The target was the Knr4/Smi1-like domain-containing protein from Paenibacillus.

Target sequence: MDFNEYMTFVRKCSQEPIQELTELDFHELEKTLGTKLPVEFKSYYLEHNGNHSVPDECYLFFPIKYGFSIERRLEVYAKQGIHFGKKIPFAGDGYGHTYALSLEDNSFGKVLFLQHENEDNQEYEVVANSFSEFLIFFVSKGKTFVR

Starting nanobody, numbered sequentially along the chain: QVQLVESGGGLVQAGGSLRLSCAASGLIFSIEGMAWFRRAPGKEREFVAAIDFFKDDTYYADSVKGRFTISRDHAKNTVSLQMNSLRPEDTAVYYCAAQRGFYDELLYDESSYNYWGQGTRVTVSA

Predicted starting complex, target first:
Amino acid sequence: MDFNEYMTFVRKCSQEPIQELTELDFHELEKTLGTKLPVEFKSYYLEHNGNHSVPDECYLFFPIKYGFSIERRLEVYAKQGIHFGKKIPFAGDGYGHTYALSLEDNSFGKVLFLQHENEDNQEYEVVANSFSEFLIFFVSKGKTFVR
Amino acid sequence: QVQLVESGGGLVQAGGSLRLSCAASGLIFSIEGMAWFRRAPGKEREFVAAIDFFKDDTYYADSVKGRFTISRDHAKNTVSLQMNSLRPEDTAVYYCAAQRGFYDELLYDESSYNYWGQGTRVTVSA
Repeated sequence: MDFNEYMTFVRKCSQEPIQELTELDFHELEKTLGTKLPVEFKSYYLEHNGNHSVPDECYLFFPIKYGFSIERRLEVYAKQGIHFGKKIPFAGDGYGHTYALSLEDNSFGKVLFLQHENEDNQEYEVVANSFSEFLIFFVSKGKTFVR
Repeated sequence: QVQLVESGGGLVQAGGSLRLSCAASGLIFSIEGMAWFRRAPGKEREFVAAIDFFKDDTYYADSVKGRFTISRDHAKNTVSLQMNSLRPEDTAVYYCAAQRGFYDELLYDESSYNYWGQGTRVTVSA
């Protein structure tokens, strides 16, 4: 998928951001995680810090810093005894299943799928080898992993 | 798809109480919050109350704070609005709404709610 196709898709499922991010806003999350985020992930979030009110075929991207952010979601999970380690939940599909970004050395930048029923045991499936691949093959086409 | 069905509307005297319920069905695991809105005759629809689905934190419009209580029954997938000390200006059609993405900065914005019920009428007589 070329850049123009990518941008057309993002506009279909995006809305004006509630609050825009700066590079400094990623530093706090990276500090908490103990590792840096992939550049392509940060580039996306600099333009589109989460979305809302999108149709079921669109992924719901969780915001950073504001709202019910990635940070707040990790906090809520931790209070429930659910720990993501070096993985961050960043999006949900219309079925309520979670997609996470791996920051672990052996799978850095891969996108993982987690059914809501499997959150307690943290069983994942790899759905894409990179964030960009996830955007191209799943997000842009309105496909969930279990379709 | 999520389907929302309101119930509990009716006619009540000023000072009285009424309890509205909203039952959610379908792909309910995609919902992160629910709210009540209302439309009085000749007016635009306005926010009344909301509850998030993670901590069950509650939010209220100033006009109803202290009189209305929103609550959630996890077992039945229902959200209720207990309305006490009702006034004639509370007369409206009450709508249940649900969000896929919860944003407390967007509670008052109707466009942030993905699913809507058909409404239930509440009439408060003097």

All structures and binding effects described here were computed rather than measured.

## Position 55

Within the binder, aspartate in place of Lys55 increased predicted affinity for the target. The CDR2 lysine had rested against target Val76, with its positive charge near target Arg72 and Lys79. Aspartate only grazed Arg72 and Val76, while binder Phe54 gained contact with that valine. Relief of charge repulsion probably explained the gain, and this variant became the parent.

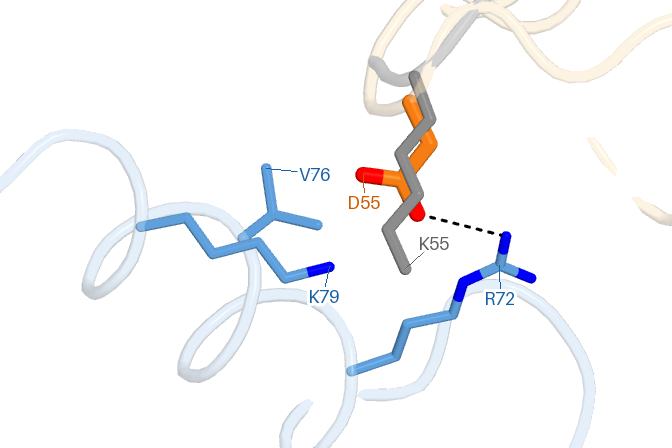
Aspartate (orange) in place of Lys55 (gray), with target Arg72, Val76 and Lys79 in blue. These views use one predicted model apiece and draw its polar contacts as dashes; the description keeps to bonds found in a majority of the models.

## Positions 100 and 105

The variant with tyrosine in place of Arg100 and isoleucine in place of Glu105, both in CDR3, greatly underperformed the parent in predicted binding. Arg100 had hydrogen-bonded to the backbone of target Pro55, Cys58 and Asp93, whereas Glu105 had only brushed target Gln19. The variant could not be placed reliably and was dropped. Loss of the arginine was the likelier cause, although the pair did not isolate it.

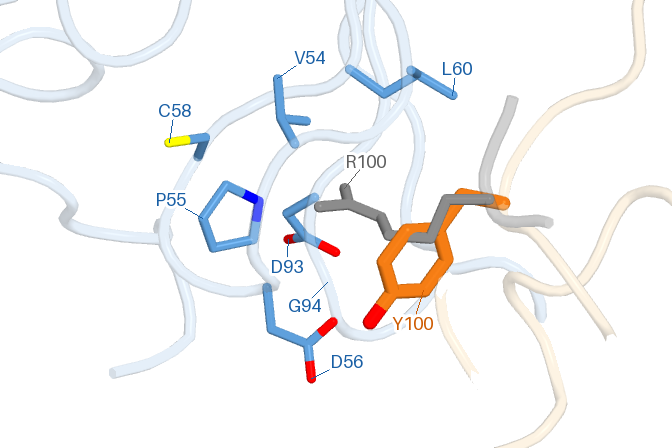
Tyrosine in place of Arg100, overlaid on the parent's pose near target Pro55, Cys58 and Asp93.

## Positions 52 and 101

For phenylalanine in place of Asp52 in CDR2 and methionine in place of Gly101 in CDR3, predicted binding was steady. Phenylalanine kept contact with target Phe68 but gave up a salt bridge to target Arg72. Methionine lay against target Leu60, Phe61 and Phe62, where glycine had scarcely reached Leu60. Binder Phe102 and Tyr103 gained contacts, while binder Arg100 and Asn114 lost hydrogen bonds to the target backbone. Gains and losses may have cancelled, and the parent was retained.

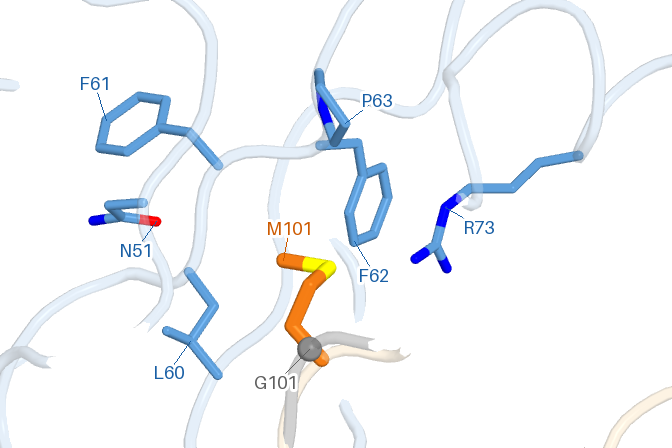
Methionine in place of Gly101, with target Leu60, Phe61 and Phe62.

## Positions 29 and 112

Asparagine in place of Phe29 with histidine in place of Ser112 was a probable wash for predicted binding. In CDR1, asparagine lost the ring's contact with target His116 and only skimmed target Tyr95 and Gly96. In CDR3, histidine packed and hydrogen-bonded with target His52 and Ser53, where serine had made little contact. One change may have offset the other, and neither was kept.

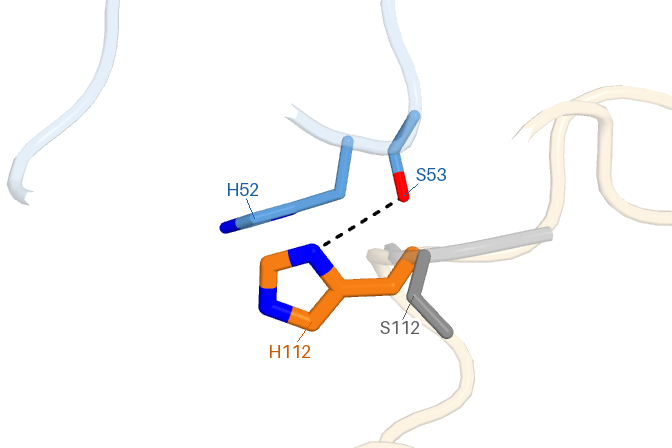
Histidine in place of Ser112, with target His52 and Ser53.

## Position 100

With phenylalanine in place of Arg100, the parent was predicted to remain by far the better binder and was retained. No dependable bound arrangement emerged for the variant. Arginine's guanidinium group can donate hydrogen bonds to backbone carbonyls and a phenyl ring cannot, which likely explained why this replacement alone was so costly.

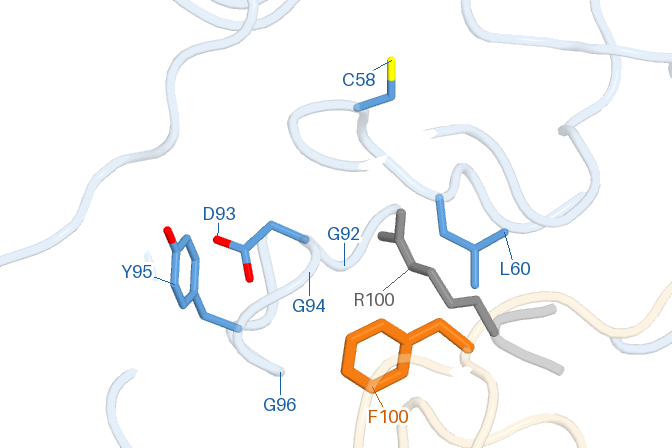
Phenylalanine in place of Arg100, with target Cys58, Leu60 and Asp93.

## Position 99

Valine in place of Gln99 in CDR3 increased the binder's computed affinity. Glutamine had made no persistent contact, whereas valine sat against target Ser53. Neighbouring binder Arg100 gained backbone-to-backbone hydrogen bonds with target Ser53 and Val54, although binder Tyr103 and Leu106 lost some contacts. Beta-branched valine favors an extended backbone and may have aligned CDR3 with this target loop. The variant became the parent.

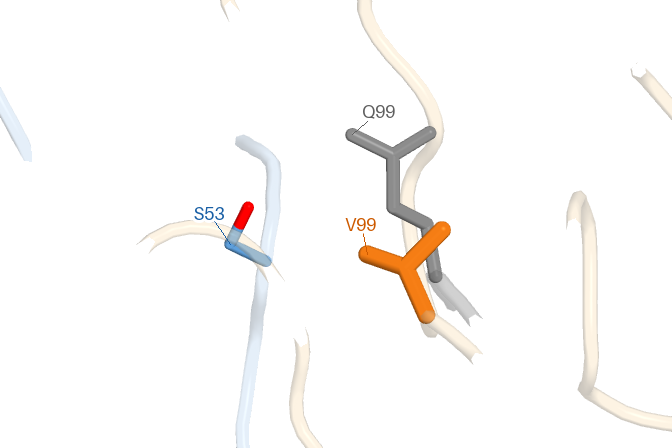
Valine in place of Gln99, with target Ser53.

## Position 54

The variant with tyrosine in place of Phe54 in CDR2 underperformed the parent in modelled binding and was set aside. Tyrosine preserved packing against target Phe68 and also reached target Arg73 and Val76, so the contacts did not explain the decline.

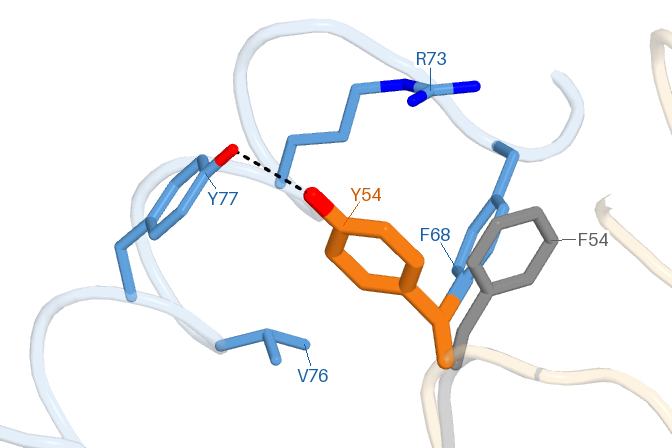
Tyrosine in place of Phe54, with target Phe68, Arg73 and Val76.

## Position 101

For leucine in place of Gly101, predicted binding was much lower, and the parent stood. Glycine had formed a backbone hydrogen bond with target Ser53, but the variant's position on the target was uncertain. Because methionine had been tolerated here, size alone was an unlikely explanation. Leucine's branching may have fitted poorly, though methionine had been tested in an earlier parent and alongside another replacement.

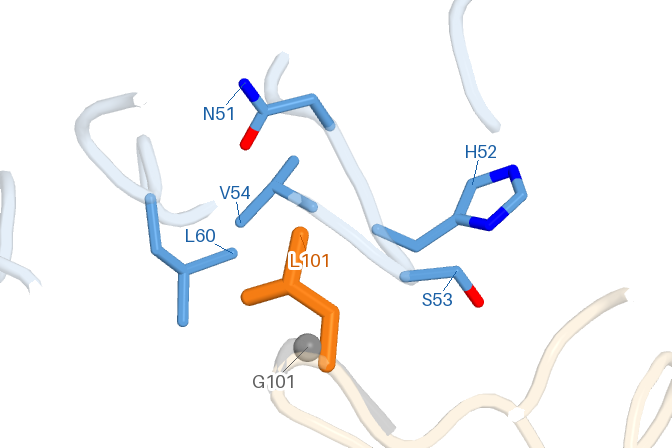
Leucine in place of Gly101, overlaid on the parent's pose near target His52, Ser53 and Leu60.

## Positions 54 and 114

Leucine in place of Phe54 with isoleucine in place of Asn114 was a probable improvement in computed binding. Leucine kept contact with target Phe68 and added target Val76. In CDR3, isoleucine exchanged asparagine's hydrogen bonds to the target backbone for packing against target Ser53, Val54 and Pro55. Both aliphatic side chains plausibly suited these partly nonpolar surfaces, but neither could be credited separately. Both were carried forward.

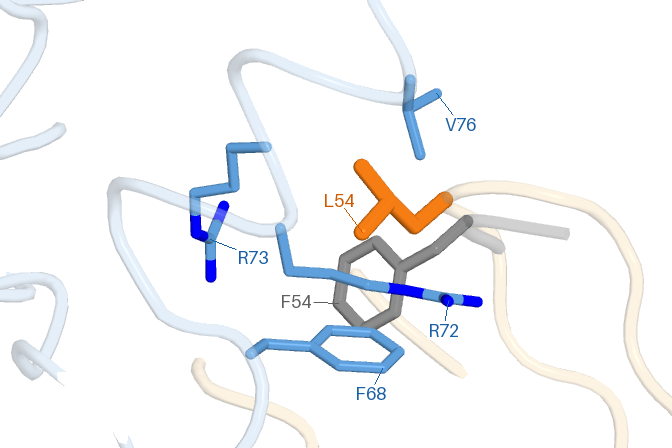
Leucine in place of Phe54, with target Phe68 and Val76.

## Position 29

With leucine in place of Phe29, the variant was predicted to match the parent as a binder. Leucine met target His116 as phenylalanine had, suggesting that this CDR1 contact did not require an aromatic ring. Phe29 was retained.

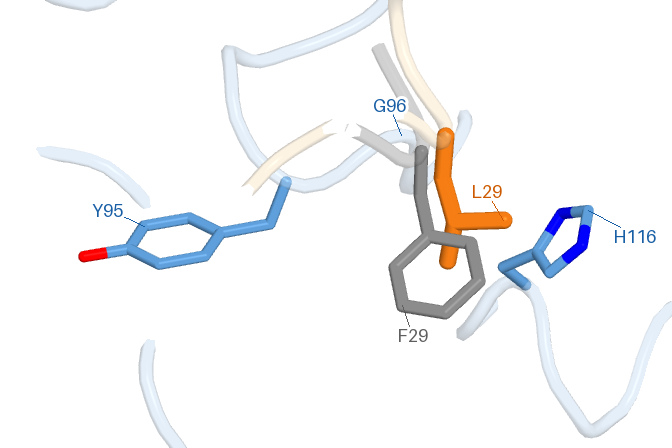
Leucine in place of Phe29, with target Tyr95, Gly96 and His116.

## Positions 100 and 115

Valine in place of Arg100 and arginine in place of Tyr115 together sharply decreased predicted affinity, and neither was kept. In the parent, Arg100 had bonded to the backbone of target Pro55, Cys58, Gly92 and Asp93, and Tyr115 to target Asp56. The variant yielded no trustworthy complex. A short, nonpolar valine presumably could not bridge those target loops, while the effect of binder Arg115 remained unresolved.

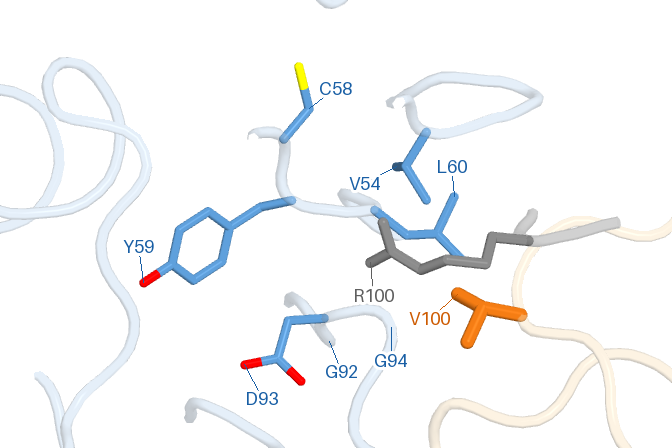
Valine in place of Arg100, with target Cys58, Gly92 and Asp93.

## Positions 30 and 99

The variant with asparagine in place of Ser30 and proline in place of Val99 fell far short of the parent in predicted binding. Ser30 in CDR1 had hydrogen-bonded to the backbone of target Gly94, and Val99 had rested on target Ser53. The variant had no clear binding mode and was dropped. Proline may have distorted the backbone beside binder Arg100, but the CDR1 replacement could also have contributed.

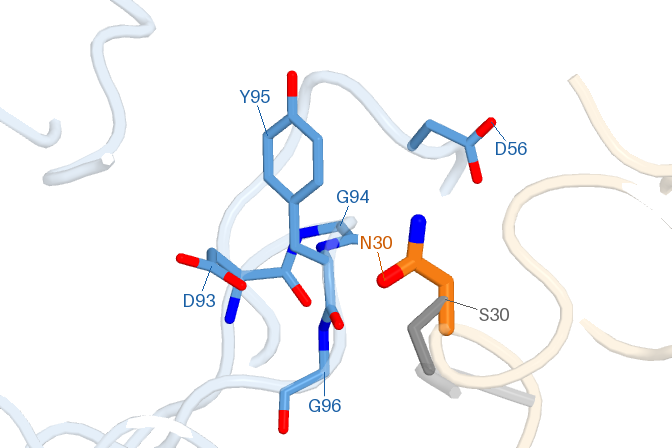
Asparagine in place of Ser30, overlaid on the parent's pose near target Asp93, Gly94 and Tyr95.

## Position 55 revisited

For glutamine in place of Asp55, modelled binding held steady, and the parent was unchanged. A salt bridge that aspartate now made with target Arg72 gave way to packing against target Val76. This suggested that avoiding a positive charge here mattered more than supplying a negative one.

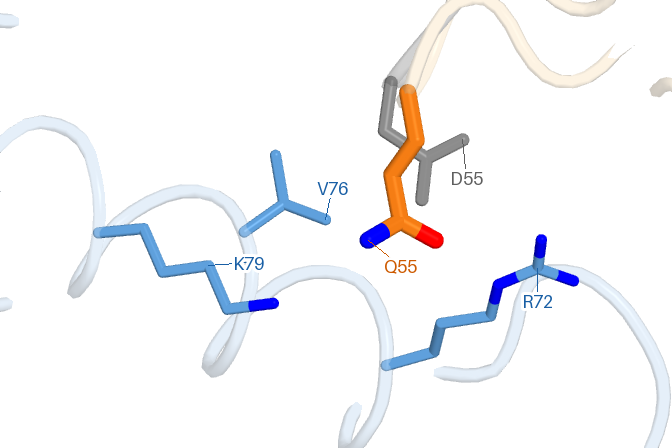
Glutamine in place of Asp55, with target Arg72, Val76 and Lys79.

## Position 99 revisited

Lysine in place of Val99 was a probable impairment to predicted binding and was not kept. Valine's contact with target Ser53 disappeared, as did backbone hydrogen bonds from binder Arg100 to target Val54 and from binder Gly101 to target Ser53. New packing by binder Leu27, Tyr103 and Leu106 apparently did not compensate. Like glutamine, the long, flexible lysine seemed to support the backbone pairing less well than valine.

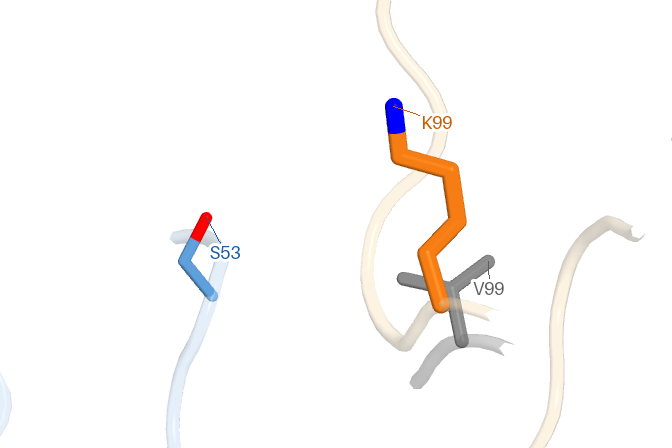
Lysine in place of Val99, with target Ser53.

## Position 106

With tyrosine in place of Leu106 in CDR3, the variant was expected to bind about as well as the parent. Leucine had only grazed target His52, whereas tyrosine lay against both that residue and target Glu16. The contacts did not explain why this added packing brought no gain, and Leu106 was retained.

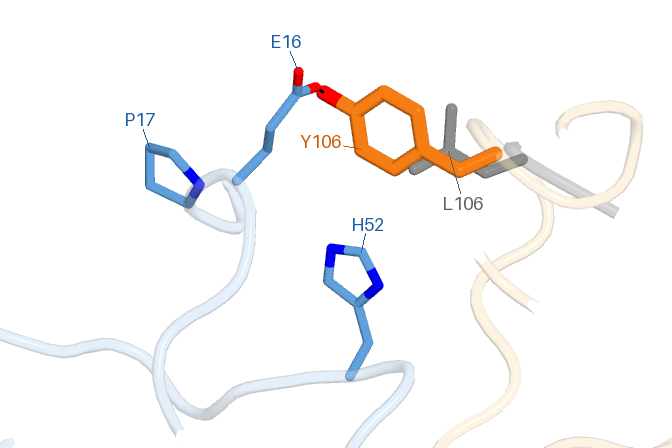
Tyrosine in place of Leu106, with target Glu16, Pro17 and His52.

## Final design and target preferences

The best design carried leucine in place of Phe54, aspartate in place of Lys55, valine in place of Gln99 and isoleucine in place of Asn114. It was predicted to bind far better than the starting nanobody, with a confidently modelled interface.

Final sequence: QVQLVESGGGLVQAGGSLRLSCAASGLIFSIEGMAWFRRAPGKEREFVAAIDFLDDDTYYADSVKGRFTISRDHAKNTVSLQMNSLRPEDTAVYYCAAVRGFYDELLYDESSYIYWGQGTRVTVSA

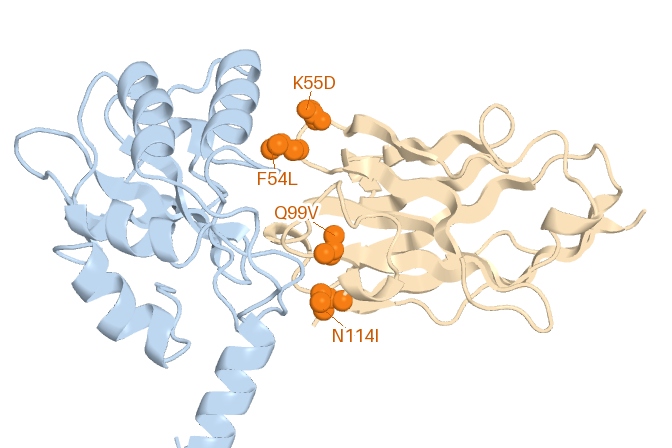
The final complex, with the target in pale blue, the binder in pale orange and side chains that differ from the start as orange spheres.

The predictions favored an interface centred on CDR3, with binder Arg100 bridging the backbones of the target loops around Pro55 and Asp93. Beside it, they favored valine at binder position 99 and retained Gly101, in a stretch that paired with the backbone of target Ser53 and Val54. Binder position 55 suited an acidic or neutral polar side chain near target Arg72. Aliphatic side chains at binder positions 54 and 114 were favored as a pair, the first facing target Phe68 and Val76 and the second target Ser53 to Pro55.

In the binder, the predictions argued against replacing Arg100, and against lysine at 55 or 99, tyrosine at 54, leucine at 101, and proline at 99 combined with asparagine at 30. Added contacts alone did not reliably improve predicted binding.